Q: What is the target, and where does the binder sit?

A: It is a PepSY domain-containing protein from Alphaproteobacteria. The binder, a nanobody, is modelled against a helix and the neighbouring loops and strands. All structures and binding effects here are computed, not measured.

Q: Here are the sequences, numbered sequentially rather than by an antibody scheme.

Target: MRKSLAILFLFATLGATGLARADEDDCTVPMAQWQPREAVQRVAAEQGVTVRRIKIDDGCYQINGRDASGRKVEIKVNPQTLEVIDIEYDD

Starting nanobody: QVQLQESGGGLVQPGGSLRLSCAASGSVSNIFSMGWYRQAPGKQREPVAISFSDGLTIYAEPVKGRFTISRDNAQNKVYLQMNSLKPEDTAVYYCWLRKALTTEKSWGQGTQVTVSS

This is the structural model for those sequences.
Amino acid sequence: MRKSLAILFLFATLGATGLARADEDDCTVPMAQWQPREAVQRVAAEQGVTVRRIKIDDGCYQINGRDASGRKVEIKVNPQTLEVIDIEYDD
Amino acid sequence: QVQLQESGGGLVQPGGSLRLSCAASGSVSNIFSMGWYRQAPGKQREPVAISFSDGLTIYAEPVKGRFTISRDNAQNKVYLQMNSLKPEDTAVYYCWLRKALTTEKSWGQGTQVTVSS
């Protein structure tokens, strides 16, 4: 009981950390509700981004491309609403 | 700084219609998406409809076929035509917009829509 509690506290802490990491997925949209990739390309083009690749990351669409000035950009969008969640530039 | 002003809310009977309007003023360059969220009492604010600058529109499932979003890019206005209204559509409706290559939305103050006998 005491030995198990000490070990369980350490694993429970890691397990709670693991649950927090599972809650860190940015998008939890069922695949049936995803907009088609063509809509994602339109959203990118409308923002002046030349698309190199569209992939799935953290349950979201991720657009890898370049902005109008040629800078590499990564844009994460919700796959149902196409709302922009995050934008990162690669220097 | 962008300011958003909603109008057109009110009281309507079930099955009725309303048209909401929203005007953006201030720094209105590079507007990418505009739309509507709503918040019923005791609930989280939820998306209703989104209009992108190229004409793409996306609707939440409960409003598909009943609501139509439209947009006047020259005047920086967005509209929501709400038909076949139901009591569950009762909420404060918020206009919003987002500029290209940003993550932050600008919000209006909201307009009340009440659907009741």
């Amino acid at each position: 009981m005491r030995k198990s509690l000490a070990i369980l506290f350490l694993f429970a802490t890691l397990g709670a950390t693991g649950l927090a990491r599972a809650d860190e997925d940015d998008c939890t949209v069922p695949m049936a509700q995803w907009q088609p990739r063509e809509a994602v390309q339109r959203v990118a083009a409308e923002q002046g981004v030349t698309v190199r690749r569209i992939k799935i990351d953290d349950g979201c669409y991720q657009i890898n491309g370049r902005d109008a000035s040629g800078r590499k950009v990564e844009i994460k969008v919700n796959p149902q609403t196409l709302e922009v969640i995050d934008i990162e530039y690669d220097d | 700084q962008v300011q958003l002003q909603e109008s057109g809310g009110g009281l309507v009977q079930p099955g009725g219609s309303l048209r909401l309007s929203c005007a953006a003023s201030g720094s209105v360059s590079n507007i990418f998406s505009m739309g509507w969220y709503r918040q019923a009492p005791g609930k989280q604010r939820e998306p209703v409809a989104i209009s992108f600058s190229d004409g793409l529109t996306i609707y939440a499932e409960p409003v598909k076929g009943r609501f139509t979003i439209s947009r006047d890019n020259a005047q920086n206005k967005v509209y929501l035509q709400m038909n076949s209204l139901k009591p569950e559509d009762t909420a404060v409706y918020y206009c919003w917009l987002r500029k290209a290559l940003t993550t932050e939305k600008s919000w209006g103050q909201g307009t009340q829509v009440t659907v009741s006998s």

In the binder's CDR3, R98 rests against target V84. Does R98H make the association less stable?

A: No, it is predicted to become more stable. H98 touches both target V84 and E83, so a compact ring may fit this loop better. This candidate becomes the incumbent, the design that further mutations are made on and compared with.

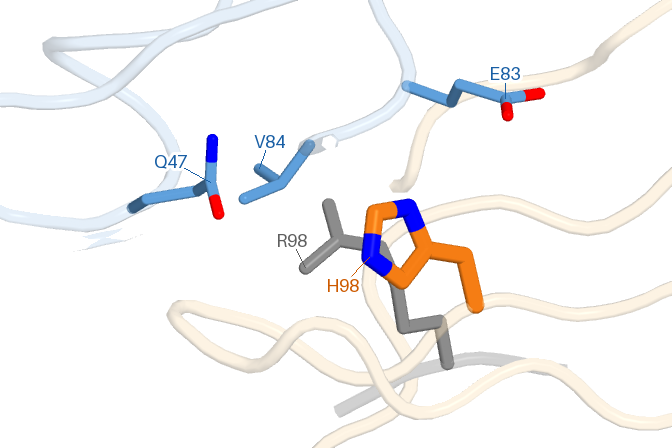
R98H beside target Q47, E83 and V84, with the old side chain gray, the new one orange and target residues blue. Only one of the repeated predictions is pictured each time, with dashes for its possible hydrogen bonds; the discussion ignores those that don't recur across predictions.

Q: F32 in CDR1 lies against target V43, E46 and Q47. Before I order F32G, does it hurt binding?

A: Yes, predicted binding suffers greatly. The candidate cannot be placed on the target with confidence, so there are no reliable contacts to explain why.

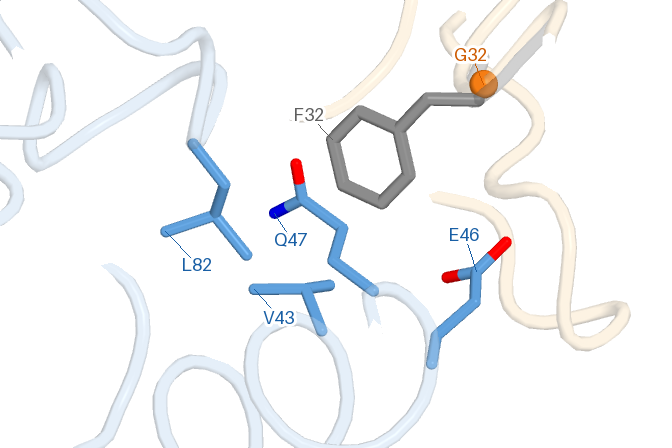
F32G overlaid on the earlier design's pose, with target V43, E46, Q47 and L82.

Q: In CDR2, G55 grazes target R42 and L56 leans on it. Do G55L and L56R undermine the incumbent?

A: Yes, the pair is predicted to weaken binding. L55 finds no steady partner. R56 forms a salt bridge with target E46 but sits near the positive target R42, and that repulsion may outweigh the gain.

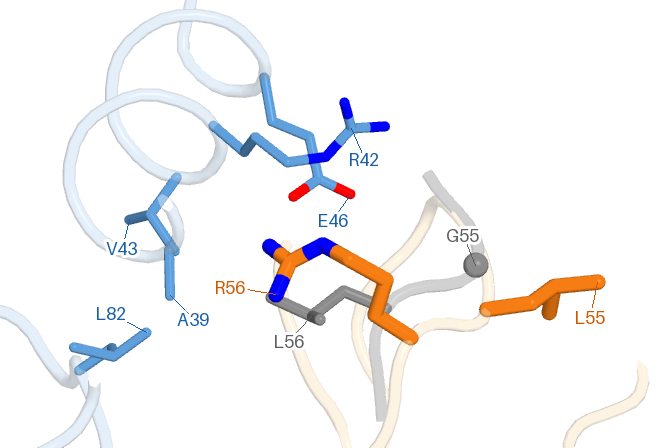
G55L and L56R near target A39, R42 and E46.

Q: I58 in CDR2 touches target Q35 and L82. Does I58V destabilize the complex?

A: Yes, the modelled association becomes much less stable. Valine, one carbon smaller, keeps target Q35 but loses target L82. In this setting it may leave a hydrophobic gap.

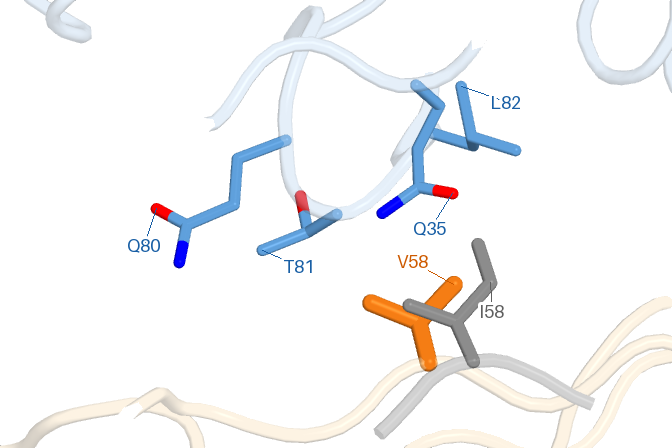
I58V with target Q35, T81 and L82.

Q: F32 meets the target helix, I58 meets target Q35 and L82, and H98 meets target E83 and V84. Would combining F32G, I58V and H98Q hurt binding?

A: No, it actually helps in the prediction, and all three carry forward. G32 only grazes target E46, but binder S33 gains a backbone hydrogen bond to that glutamate and binder F52 settles against it. Binder D54 also escapes its like charge. V58 reaches target Q35, T81 and L82, while Q98 hydrogen-bonds to the backbone of target V84. Two of these mutations fare badly alone, so the combination probably seats the binder differently.

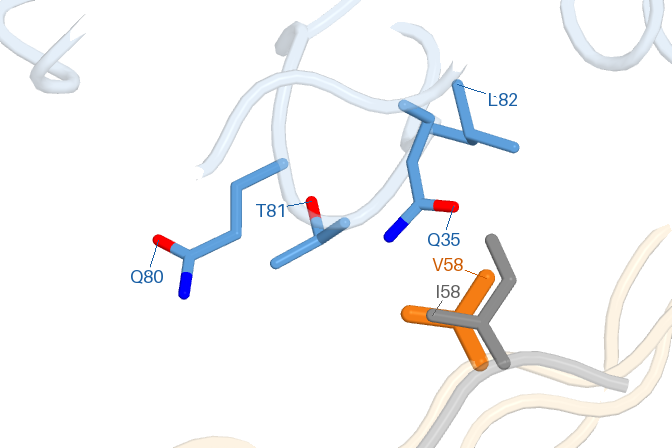
I58V among target Q35, Q80, T81 and L82.

Q: S33 has that bond to target E46, and D54 forms a salt bridge with target R42. Do S33K and D54G undercut what the incumbent does well?

A: Yes, computed binding weakens. K33 lies against target L82 and E83, and G54 makes backbone hydrogen bonds to target R42 and E46. These apparently fail to replace the original polar contacts, though neither mutation is isolated.

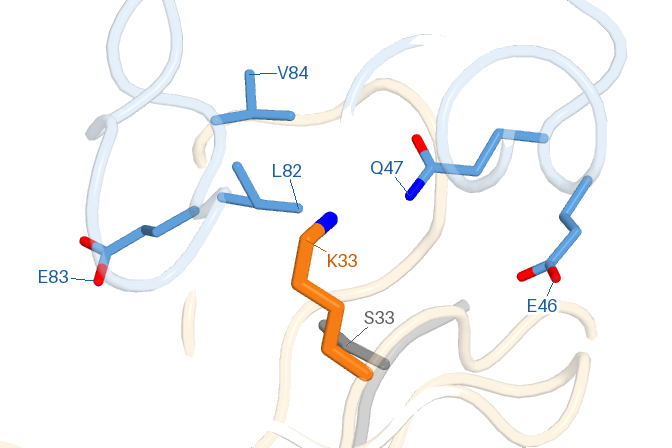
S33K near target E46, L82 and E83.

Q: I50 in CDR2 contacts target T81 and E83, while A100 in CDR3 just brushes target E46 and Q47. Do I50T and A100T make the association less stable?

A: No, predicted stability rises, and both join the incumbent. T50 keeps only faint contact, but T100 sits against target E46 and Q47, and binder Y59 gains a backbone hydrogen bond to target Q80. Threonine may fill space beside the helix that alanine leaves open, although the gain belongs to the pair.

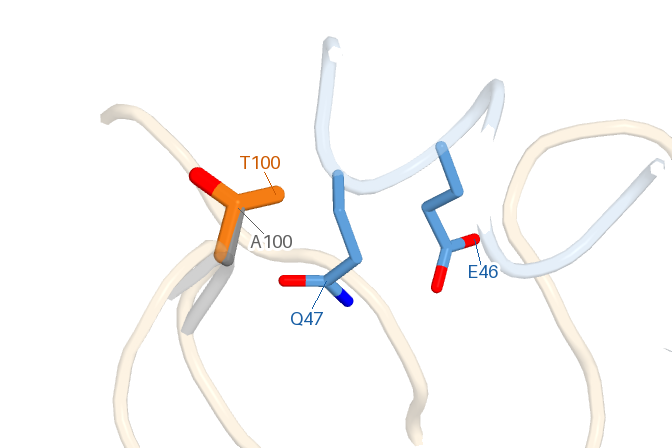
A100T beside target E46 and Q47.

Q: W96 in CDR3 rests on target E83. Before W96Y goes on the order sheet, does it hurt binding?

A: No, it is predicted to be essentially neutral. Tyrosine hydrogen-bonds to the same glutamate, plausibly an even trade for tryptophan's packing. The incumbent keeps W96.

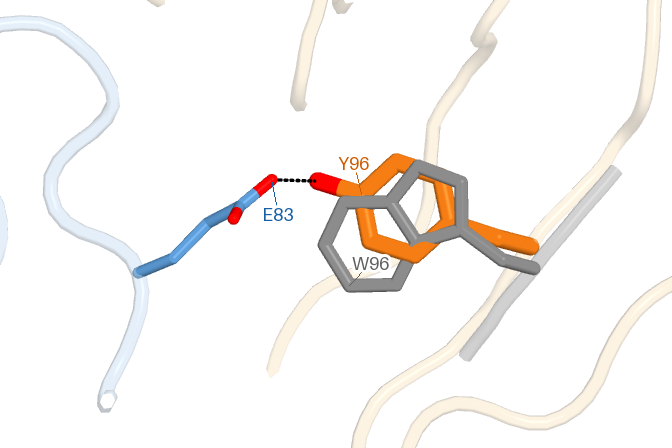
W96Y beside target E83.

Q: T103 in CDR3 lies along target strand residues I85, D86 and I87. Does T103S undermine the incumbent?

A: No, it keeps pace in the prediction, though it is not adopted. Serine touches target V84 and I85, suggesting that threonine's methyl group is dispensable.

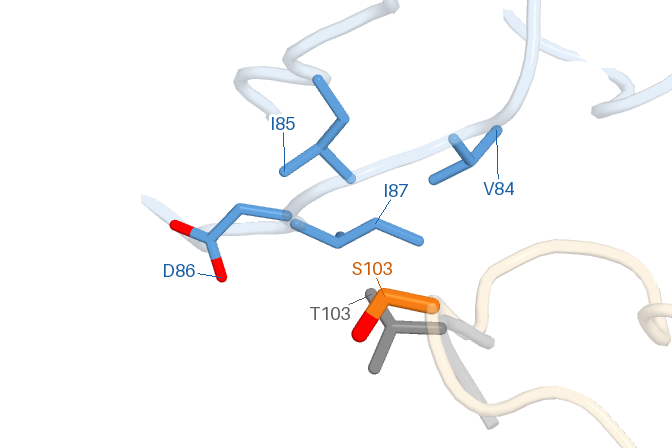
T103S along target V84, I85, D86 and I87.

Q: L56 contacts target A39 and R42, T100 contacts target E46 and Q47, and T102 skims target V84 and I87. Do L56I, T100A and T102P destabilize the association?

A: Yes, predicted stability falls sharply, and no dependable binding arrangement emerges. Proline could restrict the shape of CDR3, but there are no contacts to apportion the blame.

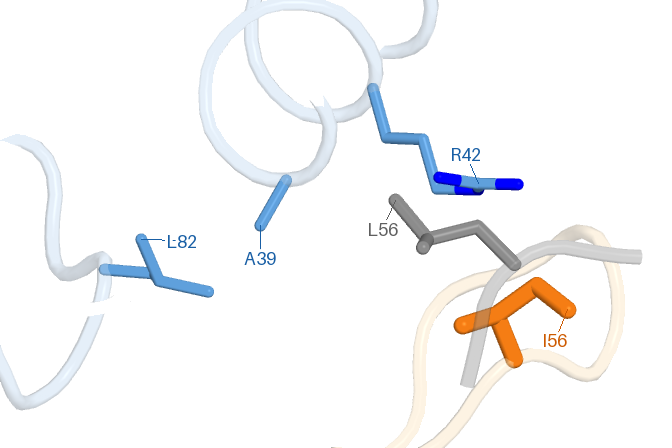
L56I with target A39, R42 and L82.

Q: In CDR2, S53 hydrogen-bonds to target E46, and Y59 has its backbone bond to target Q80. Would S53T with Y59R hurt binding?

A: No, the computed effect is about neutral, and the incumbent stays. Those bonds persist, probably because threonine retains a hydroxyl and a backbone bond needs no particular side chain.

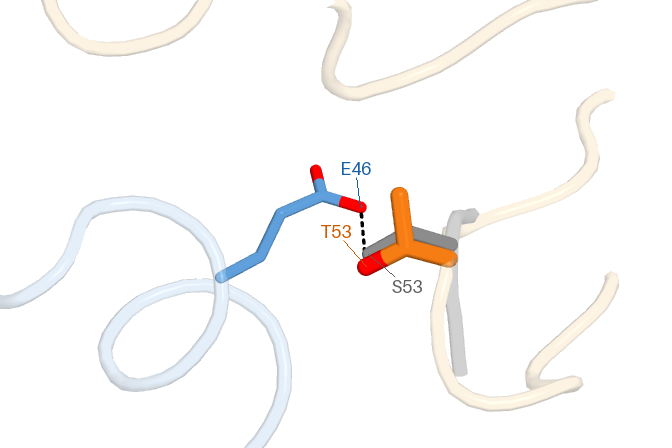
S53T beside target E46.

Q: T100 sits against target E46 and Q47, and L101 makes a backbone hydrogen bond to the latter. Do T100S and L101Y undermine the incumbent?

A: Yes, binding is expected to weaken. S100 hydrogen-bonds to the backbone of target E46 but gives up threonine's packing. Y101 keeps the backbone bond and leans on target Q47. The missing methyl group may matter, though the bulky tyrosine could also be responsible.

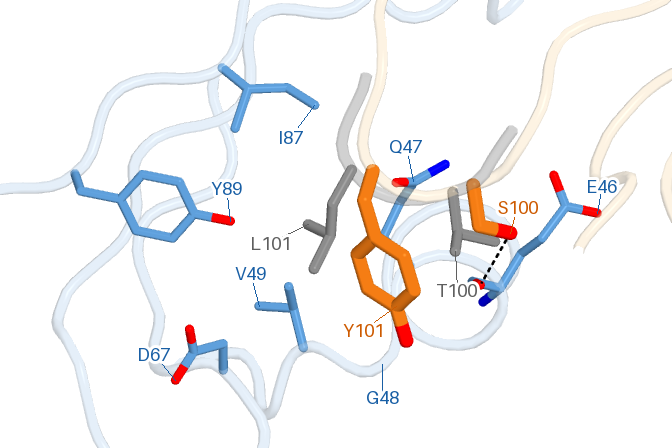
T100S and L101Y near target E46, Q47 and V49.

Q: G32 grazes target E46, L56 touches target A39 and R42, and V58 touches target Q35, T81 and L82. Do G32Y, L56G and V58I make the complex less stable?

A: Yes, modelled stability drops. I58 keeps the same partners, and Y32 covers the helix and bonds to the backbone of target L82. However, G56 has no steady contact, binder F52 loses the helix, and binder D54 again approaches the like charge of target E46. Those costs probably exceed the gains.

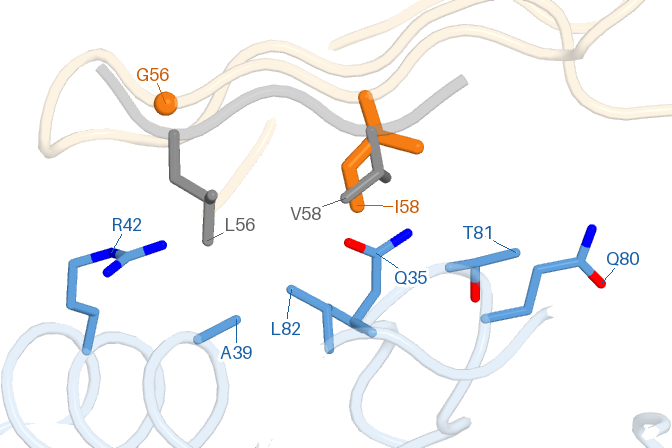
V58I and L56G with target Q35, A39, R42 and L82.

Q: Q98 bonds to the backbone of target V84, and K105 in CDR3 forms a salt bridge with target E83. Before I order Q98R with K105R, does binding suffer?

A: No, the pair is essentially neutral in the prediction and is not kept. R105 preserves the bridge, and R98 rests against target V84, which may offset the lost hydrogen bond.

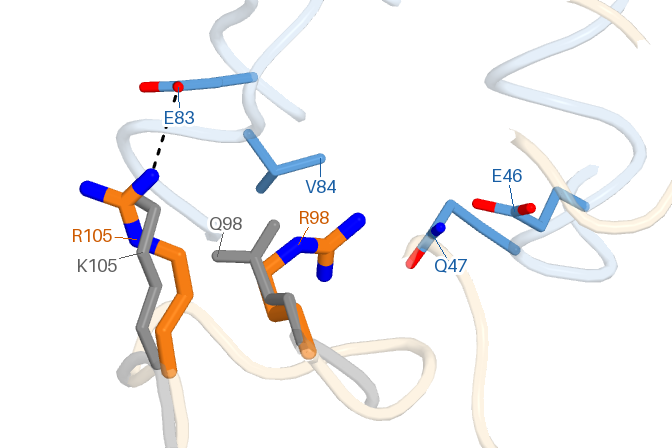
Q98R and K105R near target E83 and V84.

Q: G32 is barely in reach of target E46, F52 spans target V43, E46 and L82, and D54 pairs with target R42. Do G32N, F52H and D54W undermine the incumbent?

A: Yes, predicted binding is far weaker. N32 hydrogen-bonds to target Q47, H52 touches target L82 and bonds to the backbone of target T81, and W54 lies on the helix. But the salt bridge is gone, as are binder L56's helix contacts and binder S53's backbone bond. The new contacts seem poor substitutes for CDR2's earlier fit.

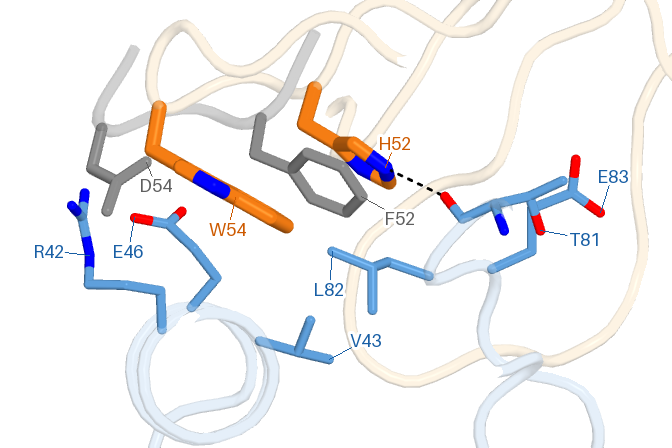
F52H and D54W with target R42, V43, E46, T81 and L82.

Q: S33 has a backbone bond to target E46, and K105 pairs with target E83. Do S33K and K105R make the association less stable?

A: Yes, computed stability declines. R105 keeps its bridge and K33 forms one with target E46, but binder S53 loses its hydrogen bonds to that glutamate. Lysine is the likelier culprit, since both candidates carrying it fare worse, though it never appears alone.

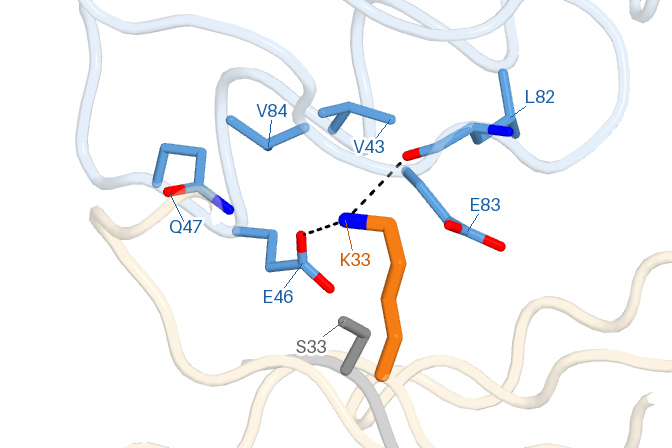
S33K among target V43, E46, L82 and E83.

Q: D54 bridges to target R42, and L101 has its backbone bond to target Q47. Would D54L with L101E hurt binding?

A: Yes, predicted binding suffers. L54 touches target A45 and E46, and E101 keeps the backbone bond. Losing the salt bridge is a plausible cause, though binder Y59's bond to target Q80 and binder T100's contact with target Q47 also disappear.

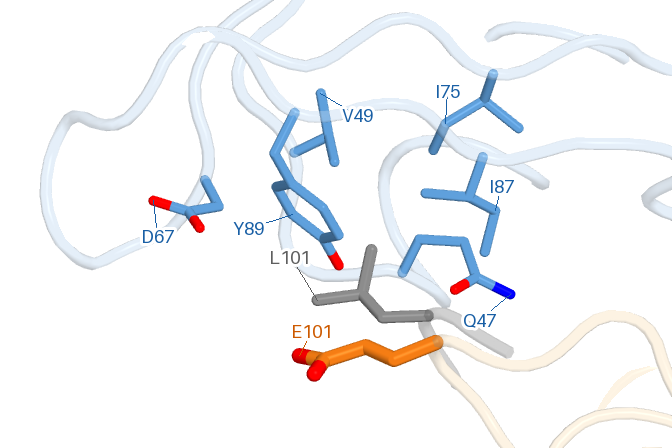
L101E near target Q47, V49, D67 and I87.

Q: Which design is best overall?

A: The incumbent carrying F32G, I50T, I58V, R98Q and A100T. It is predicted to bind far better than the starting nanobody, with a confidently modelled interface.

Final sequence: QVQLQESGGGLVQPGGSLRLSCAASGSVSNIGSMGWYRQAPGKQREPVATSFSDGLTVYAEPVKGRFTISRDNAQNKVYLQMNSLKPEDTAVYYCWLQKTLTTEKSWGQGTQVTVSS

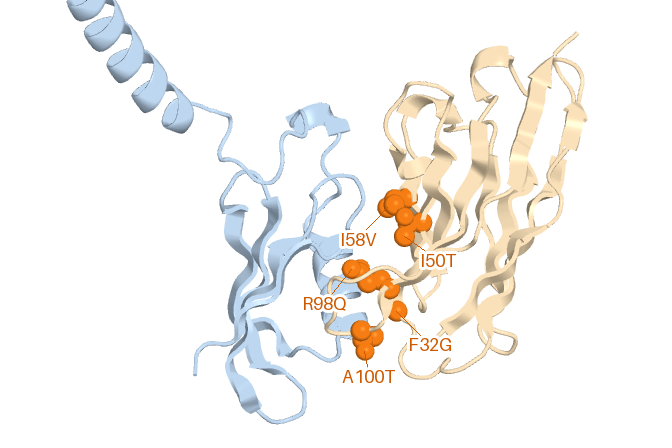
The whole final complex, with the target pale blue, the binder pale orange and side chains that differ from the start as orange spheres.

Q: What does this target want from a binder?

A: Along the helix, the predictions favor an acidic D54 facing target R42, and small hydroxyl-bearing residues at binder positions 33, 53 and 100 around target E46. Hydrophobic F52, L56 and V58 on the binder cover target A39, V43 and L82.

Along the loop and strand, they favor lysine or arginine at binder position 105 opposite target E83, supported by aromatic residues at binder positions 37 and 96. Binder Q98 offers a hydrogen bond to the backbone of target V84, and binder position 103 accepts threonine or serine.

They disfavor candidates that put lysine at binder position 33 or replace binder F52, D54, L56 or T100, although that evidence comes from combined mutations. Context matters too: the small binder residues G32 and V58 are favored when introduced together with Q98, but neither is favored alone.